# Fitting a minibinder to a fungal BolA-like protein

A helical histidine sat in the middle of this binding site, between the rest of a helical face and the exposed edge of a β-sheet. It belonged to a BolA-like protein from Agaricomycetes, the target of a 64-residue minibinder. All structures and binding effects described here were computed, and none was measured.

Target sequence: MLALRRLFPATARSFSTTAQRRSAPAAKASPSPPVLSEGEQIIHDKLAAKFSPSQLLVQDVSGGCGTFYAITISSNAFKGLPIVKQHKLVTETLKSDIEGFHGLQIKTIAT

Starting binder: QDYYELELIDEKEEIPDPDDDGEYEYVYRAKMRLKKKDGSYIYYDWTSYVYKNGESILILRRLQ

Modelled complex:
Amino acid sequence: MLALRRLFPATARSFSTTAQRRSAPAAKASPSPPVLSEGEQIIHDKLAAKFSPSQLLVQDVSGGCGTFYAITISSNAFKGLPIVKQHKLVTETLKSDIEGFHGLQIKTIAT
Amino acid sequence: QDYYELELIDEKEEIPDPDDDGEYEYVYRAKMRLKKKDGSYIYYDWTSYVYKNGESILILRRLQ
């Protein structure tokens, strides 16, 4: 059988292009609010209020169009939950916002 | 307030072919439907990647 590691180079590059390289800033605690766009701020405030996260990063990855966001969220609210349930909780919190998006990437971390 | 409802349908878990040297532990796929305030639905492609290193990432893409 062939080496199929090349089957998804574009897929890996796709979400690698957004936030995969951010593994390097693991030492950075969730800072005081950075300068966020209006769309990023709305999402950030909702997730902060709902999950009281220890880490929260919200980035517009659509080139400033506000149609695709990448989110990293670390919270003890995710402890003991299956991965799909963690993803569902975040998506549920944002359900009124997602209507306007073309896409959304969410990384959850149970702490 | 709670004008929106979220539901996952057609859920399946895909485990990489044993002959493949994949980076994933598994992939969850589903359709997500979101009920808008006016009662109509929007559908999204839901893909949850679960990697062997313990990371997990959801990607949602609007279908139409």

In the starting model, that histidine, target His87, met binder Trp46, Ser48 and Leu58. The binder's fifth strand paired with the target's sheet edge, while its other strands covered the helices. Each trial made substitutions in the incumbent, the best design so far, and was judged against it.

## 1. L60K+R61D

Binder Leu60 lay against target Leu104 and shared a backbone hydrogen bond with it, while Arg61 only brushed the target. The substitutions were predicted to destabilize the complex severely, and no reliable binding pose emerged. Putting a charge into a hydrophobic contact was a plausible cause, although the neighboring charge reversal could have contributed.

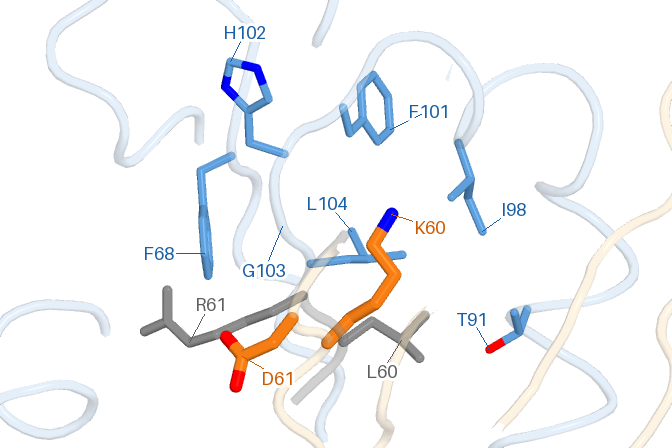
L60K+R61D overlaid on the incumbent's pose near target Phe68, His102 and Leu104, with old side chains gray, new ones orange and target residues blue. Here and below, any dashes link polar atoms that lie close in one sampled model; only those that persist from model to model count as bonds in the text.

## 2. S48Y+R62L

Binder Ser48 hydrogen-bonded to target His87, and binder Arg62 rested on target His102, pairing with its backbone. This variant was predicted to bind far more weakly and could not be placed with confidence. Tyrosine may have been too large for the space beside His87, but its effect was not separated from that of losing the arginine.

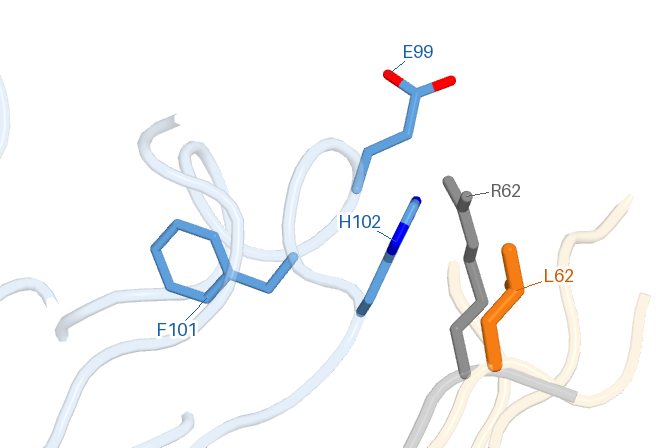
R62L beside target Glu99, Phe101 and His102.

## 3. K36H+R62H

Histidines replaced binder Lys36, which touched target Glu99, and Arg62, the partner of target His102. Predicted binding hardly changed, so the incumbent stayed. Binder His36 had no stable contact and Tyr4 lost its hydrogen bond to Glu99, though Tyr3 now reached that glutamate. His62 kept both the packing and the backbone bond, suggesting that neither required arginine.

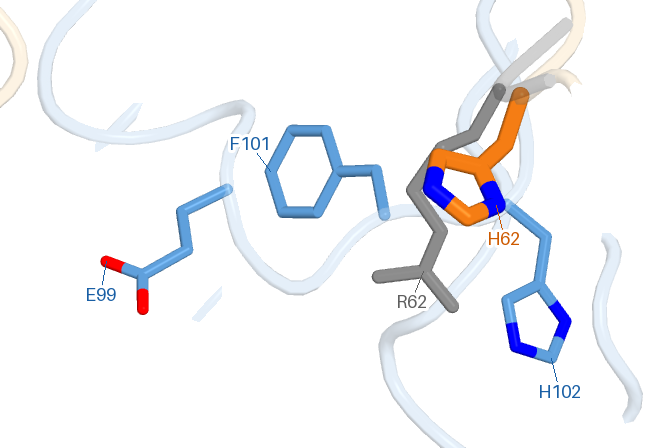
R62H with target Glu99, Phe101 and His102.

## 4. Y4I+D21F

Binder Tyr4, in a loop, lay against target Lys95 and Ser96 and hydrogen-bonded to Glu99; Asp21 had no regular partner. The pair was expected neither to help nor to hurt and was not kept. Ile4 preserved a backbone hydrogen bond to Lys95 and touched Ser96 and Glu99, while Phe21 stayed unengaged. The tyrosine's side-chain hydrogen bond therefore seemed dispensable.

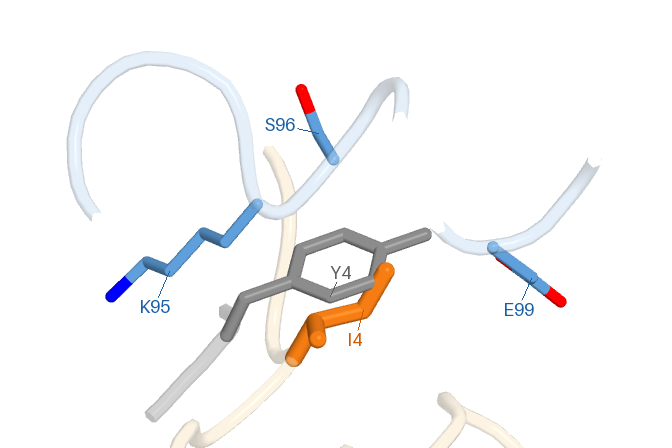
Y4I near target Lys95, Ser96 and Glu99.

## 5. Y4K+S56W+I59M+L60I

Along with Tyr4, three residues of the binder's pairing strand changed: Ser56 on target Ile83, Ile59 grazing Leu104 and Gln105, and Leu60 on Leu104. A large loss of binding was predicted, with no trustworthy pose. Bulky tryptophan or β-branched isoleucine might have disturbed the strand pairing, but no single substitution could be blamed.

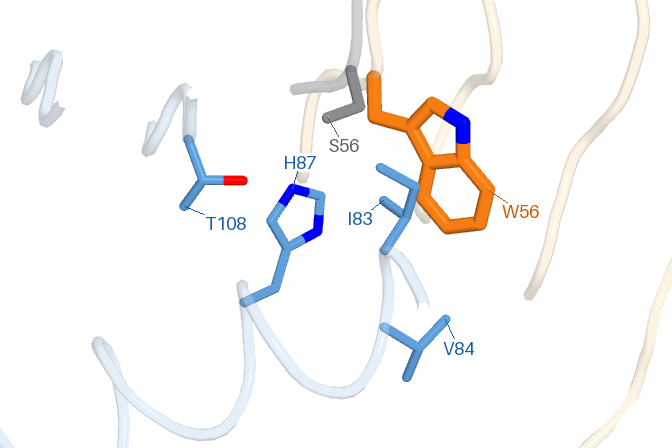
S56W overlaid on the incumbent's pose, with target Ile83, Val84, His87 and Thr108.

## 6. L6F+D19P+D21N+E23Q

Binder Leu6 sat against target Thr91 and Glu92, whereas the three acidic loop residues made little or no contact. The complex was predicted to be about as stable as before, leaving the incumbent in place. Phe6 touched the same helical residues, and the new loop residues found no partners. Position 6 apparently had room for a larger hydrophobic group.

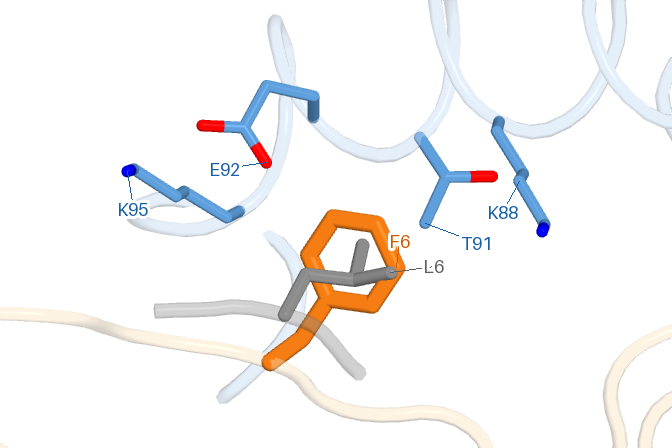
L6F beside target Lys88, Thr91, Glu92 and Lys95.

## 7. Y4F+D21E+L60R+R62E

This trial altered binder Tyr4 near target Glu99, the unengaged Asp21, and Leu60 and Arg62, which paired with target Leu104 and His102. It was expected to hurt badly, and the model gave no dependable arrangement of the chains. As in trial 1, charge at position 60 was a suspect; binder Glu62 might also have been repelled by Glu99.

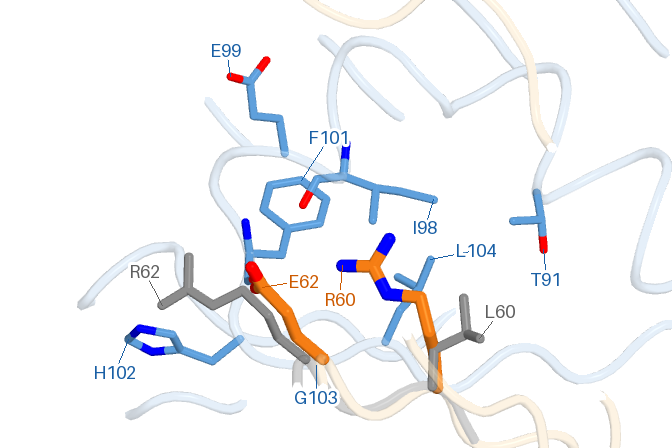
L60R+R62E overlaid on the incumbent's pose near target Ile98, Glu99, His102 and Leu104.

## 8. E23Y+W46E

Binder Glu23 had no lasting contact, but Trp46 spread across target His87, Lys88 and Thr91. The variant was predicted to bind more weakly. Glu46 held none of those contacts, and binder Met32 left Thr91, while Tyr23 picked up target Arg22. Losing the broad indole surface against the helix probably outweighed that gain.

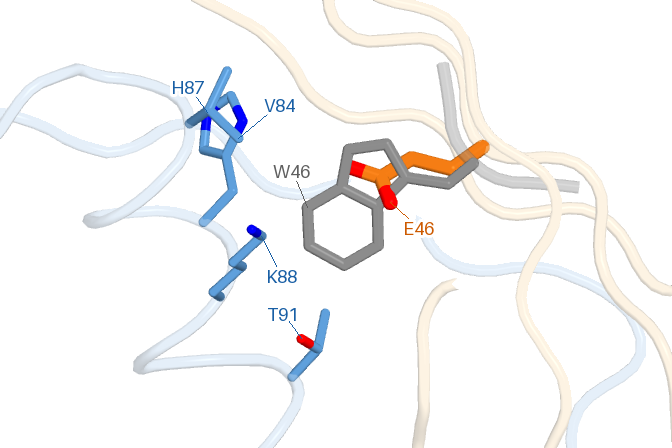
W46E with target Val84, His87, Lys88 and Thr91.

## 9. E23P+I57T

Binder Glu23 changed again, now with Ile57, which lay across target Gln105 and Lys107. Together the substitutions were predicted to stabilize the complex, and this design became the incumbent. Thr57 retained only Gln105, and Pro23 had no steady partner, so these contacts did not explain the gain. Proline may have stiffened the loop, or threonine may have suited its polar neighbors while still favoring a strand.

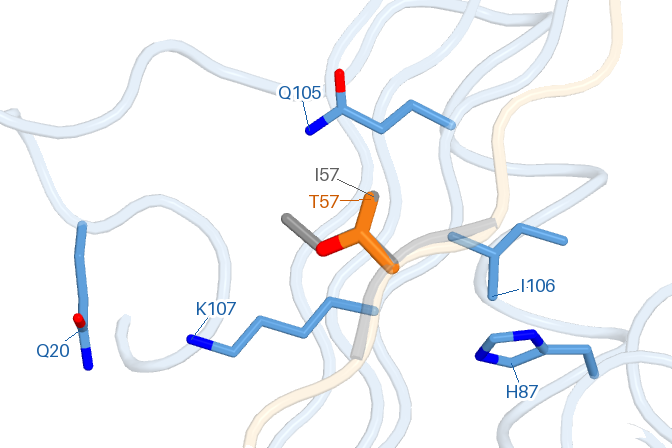
I57T near target Gln105, Ile106 and Lys107.

## 10. S56A+R61E

In the new incumbent, binder Ser56 touched target Ile83 and hydrogen-bonded to His87 and Thr108; Arg61 skimmed target His102 and Gly103. Predicted binding stayed level, and neither substitution was adopted. Ala56 kept Ile83 and paired with the Thr108 backbone, perhaps compensating for the serine's bonds. Glu61 remained peripheral.

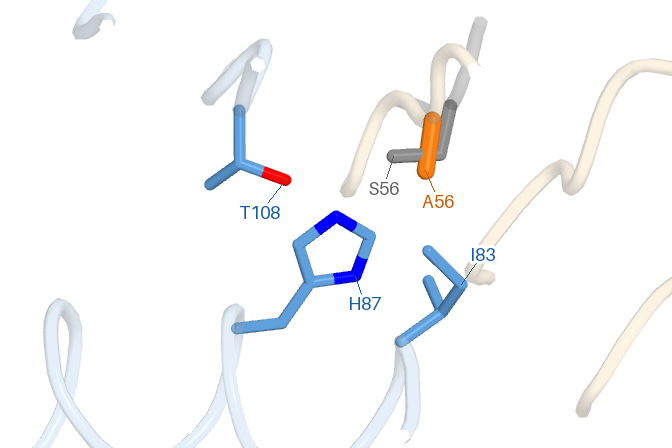
S56A beside target Ile83, His87 and Thr108.

## 11. S56W+T57S

Binder Ser56, with those same contacts, was enlarged, and Thr57, on target Gln105, was trimmed. The combination was predicted to destabilize the complex. Trp56 touched target Ile83 and hydrogen-bonded to Gln86 and Thr108, but Ser57 lost the Gln105 packing. The new contacts may not have repaid the cost of fitting a rigid ring and giving up a good strand former.

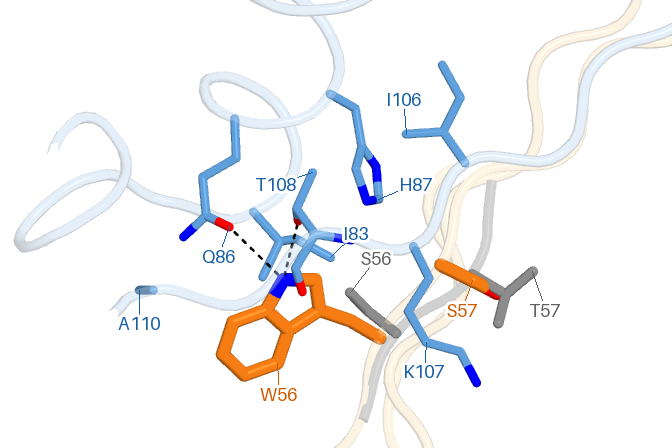
S56W+T57S with the old binder overlaid on the new pose, near target Ile83, Gln86, Lys107 and Thr108.

## 12. L6I+D20P+Y28L+S56A

Binder Leu6 touched target Thr91 and Glu92, Tyr28 covered Val84, Ser56 adjoined Ile83, and Asp20 was unengaged. Replacing all four was expected to make little difference, and the incumbent held. Ile6 met target Thr91 and Lys95, Leu28 stayed on Val84, and Ala56 again paired with Thr108. Binder Glu55 gained target Ile109 as Met32 lost Thr91, so gains and losses may have cancelled.

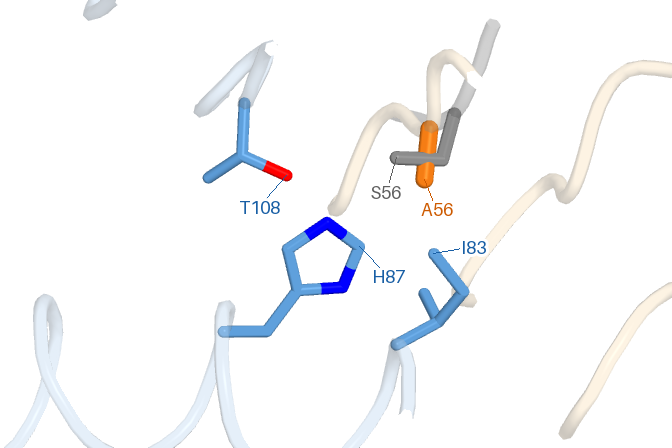
S56A with target Ile83, His87 and Thr108.

## 13. L6I+S56A

Only binder Leu6, on target Thr91 and Glu92, and Ser56, bonded to His87 and Thr108, changed here. This variant was predicted to bind more tightly and took over as incumbent. Ile6 again exchanged Glu92 for Lys95, and Ala56 made the Thr108 backbone bond, although binder Lys36 and Arg62 lost polar links to target Glu99. Better helix packing or longer strand pairing could have been responsible. Comparison with trial 12 suggested that D20P, Y28L or both had masked the benefit.

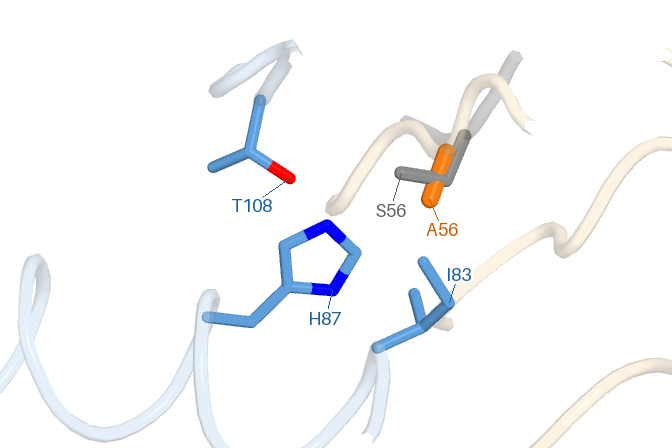
S56A among target Ile83, His87 and Thr108.

## 14. D17A+E55D

Binder Asp17 lay in a loop without a consistent partner, while Glu55 formed a salt bridge with target Lys107. No appreciable change in stability was predicted, and the pair was set aside. Ala17 remained free and Asp55 maintained the bridge, so either acid seemed long enough.

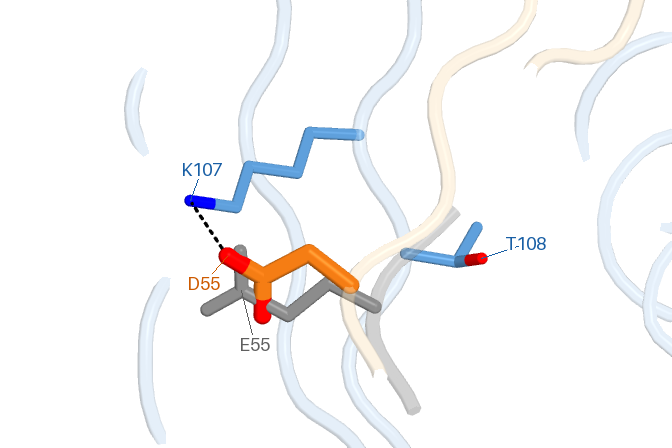
E55D beside target Lys107 and Thr108.

## 15. L34A+L58R

Binder Leu34 rested on target Ile98 and Glu99; Leu58 contacted target His87 and Ile106 and paired with the latter's backbone. Much weaker binding was predicted, with no convincing docked structure. Arginine probably fitted poorly between the target's helix and strand, and alanine would have removed hydrophobic packing, but their shares were unresolved.

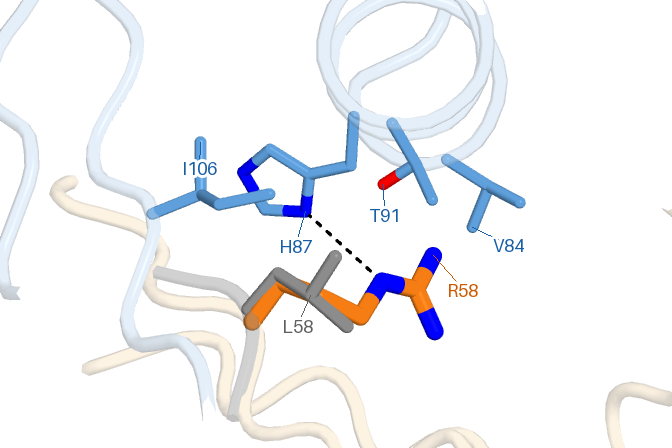
L58R near target Val84, His87, Thr91 and Ile106.

## 16. I42L+E55D+A56M+I59L

Binder Ile42 touched target Glu99, Glu55 bridged to Lys107, Ala56 met Ile83 and Thr108, and Ile59 was marginal. The set was expected to help, and all four substitutions entered the incumbent. The new residues preserved those interactions. Elsewhere, binder Tyr26 and Ser48 closed onto target Ile83 and Leu60 reached Ile98, while binder Met32 lost Thr91 and Tyr44 lost a hydrogen bond to the Phe101 backbone. A snugger overall fit seemed likely, though no one substitution could be credited.

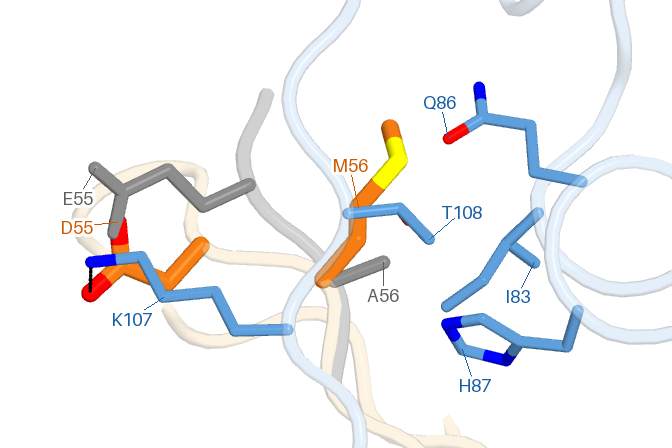
A56M+E55D with target Ile83, Gln86, His87, Lys107 and Thr108.

## 17. I6N+L8H+Y26F+D55E

Binder Ile6 lay on target Thr91 and Lys95, Leu8 on Lys88, and Tyr26 on Ile83, while Asp55 bridged to Lys107. These substitutions were predicted to destabilize the complex greatly and were discarded. Asn6 scarcely reached the helix, whereas the other three kept their partners. That pointed to lost hydrophobic packing at position 6, although His8 may also have been a poorer match.

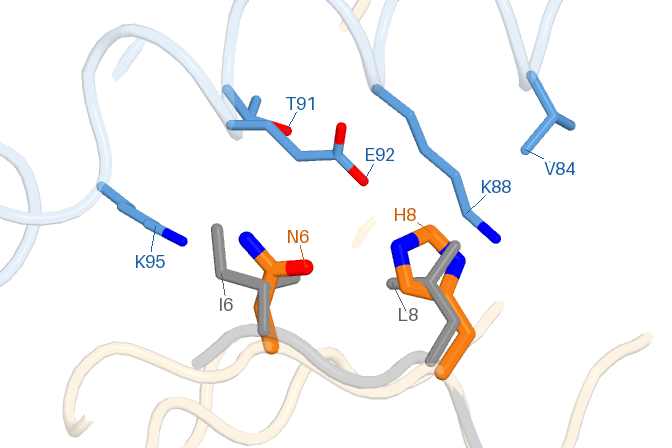
I6N+L8H beside target Lys88, Thr91, Glu92 and Lys95.

## The resulting design and the target's preferences

The best design came from trial 16 and carried L6I+E23P+I42L+E55D+S56M+I57T+I59L. It was predicted to bind far more tightly than the start, through a confidently modelled interface.

Final binder: QDYYEIELIDEKEEIPDPDDDGPYEYVYRAKMRLKKKDGSYLYYDWTSYVYKNGDMTLLLRRLQ

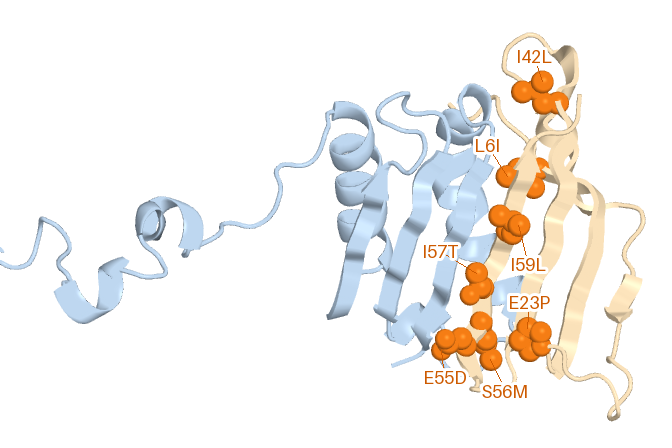
The final complex, with the target pale blue, the binder pale orange and side chains that differ from the start as orange spheres.

The predictions favored a binder that extended the target's sheet, with the backbones of binder positions 56, 58, 60 and 62 bonded to target Thr108, Ile106, Leu104 and His102. Along that strand they favored leucines at 58 and 60, and improved designs carried alanine or methionine at 56 and threonine at 57. Either acid at 55 reached target Lys107, and histidine could stand in for arginine at 62.

Against the helices, the favored binder had a hydrophobic residue at 6, tryptophan at 46, a small serine at 48 beside target His87, and leucine at 34 on target Ile98. Its loop positions from 17 to 23 appeared permissive. Because substitutions always came in groups, the warnings remained inferences: the predictions disfavored designs with a charge at 46, 58 or 60, a large aromatic ring at 48 or 56, or a small polar residue at 6.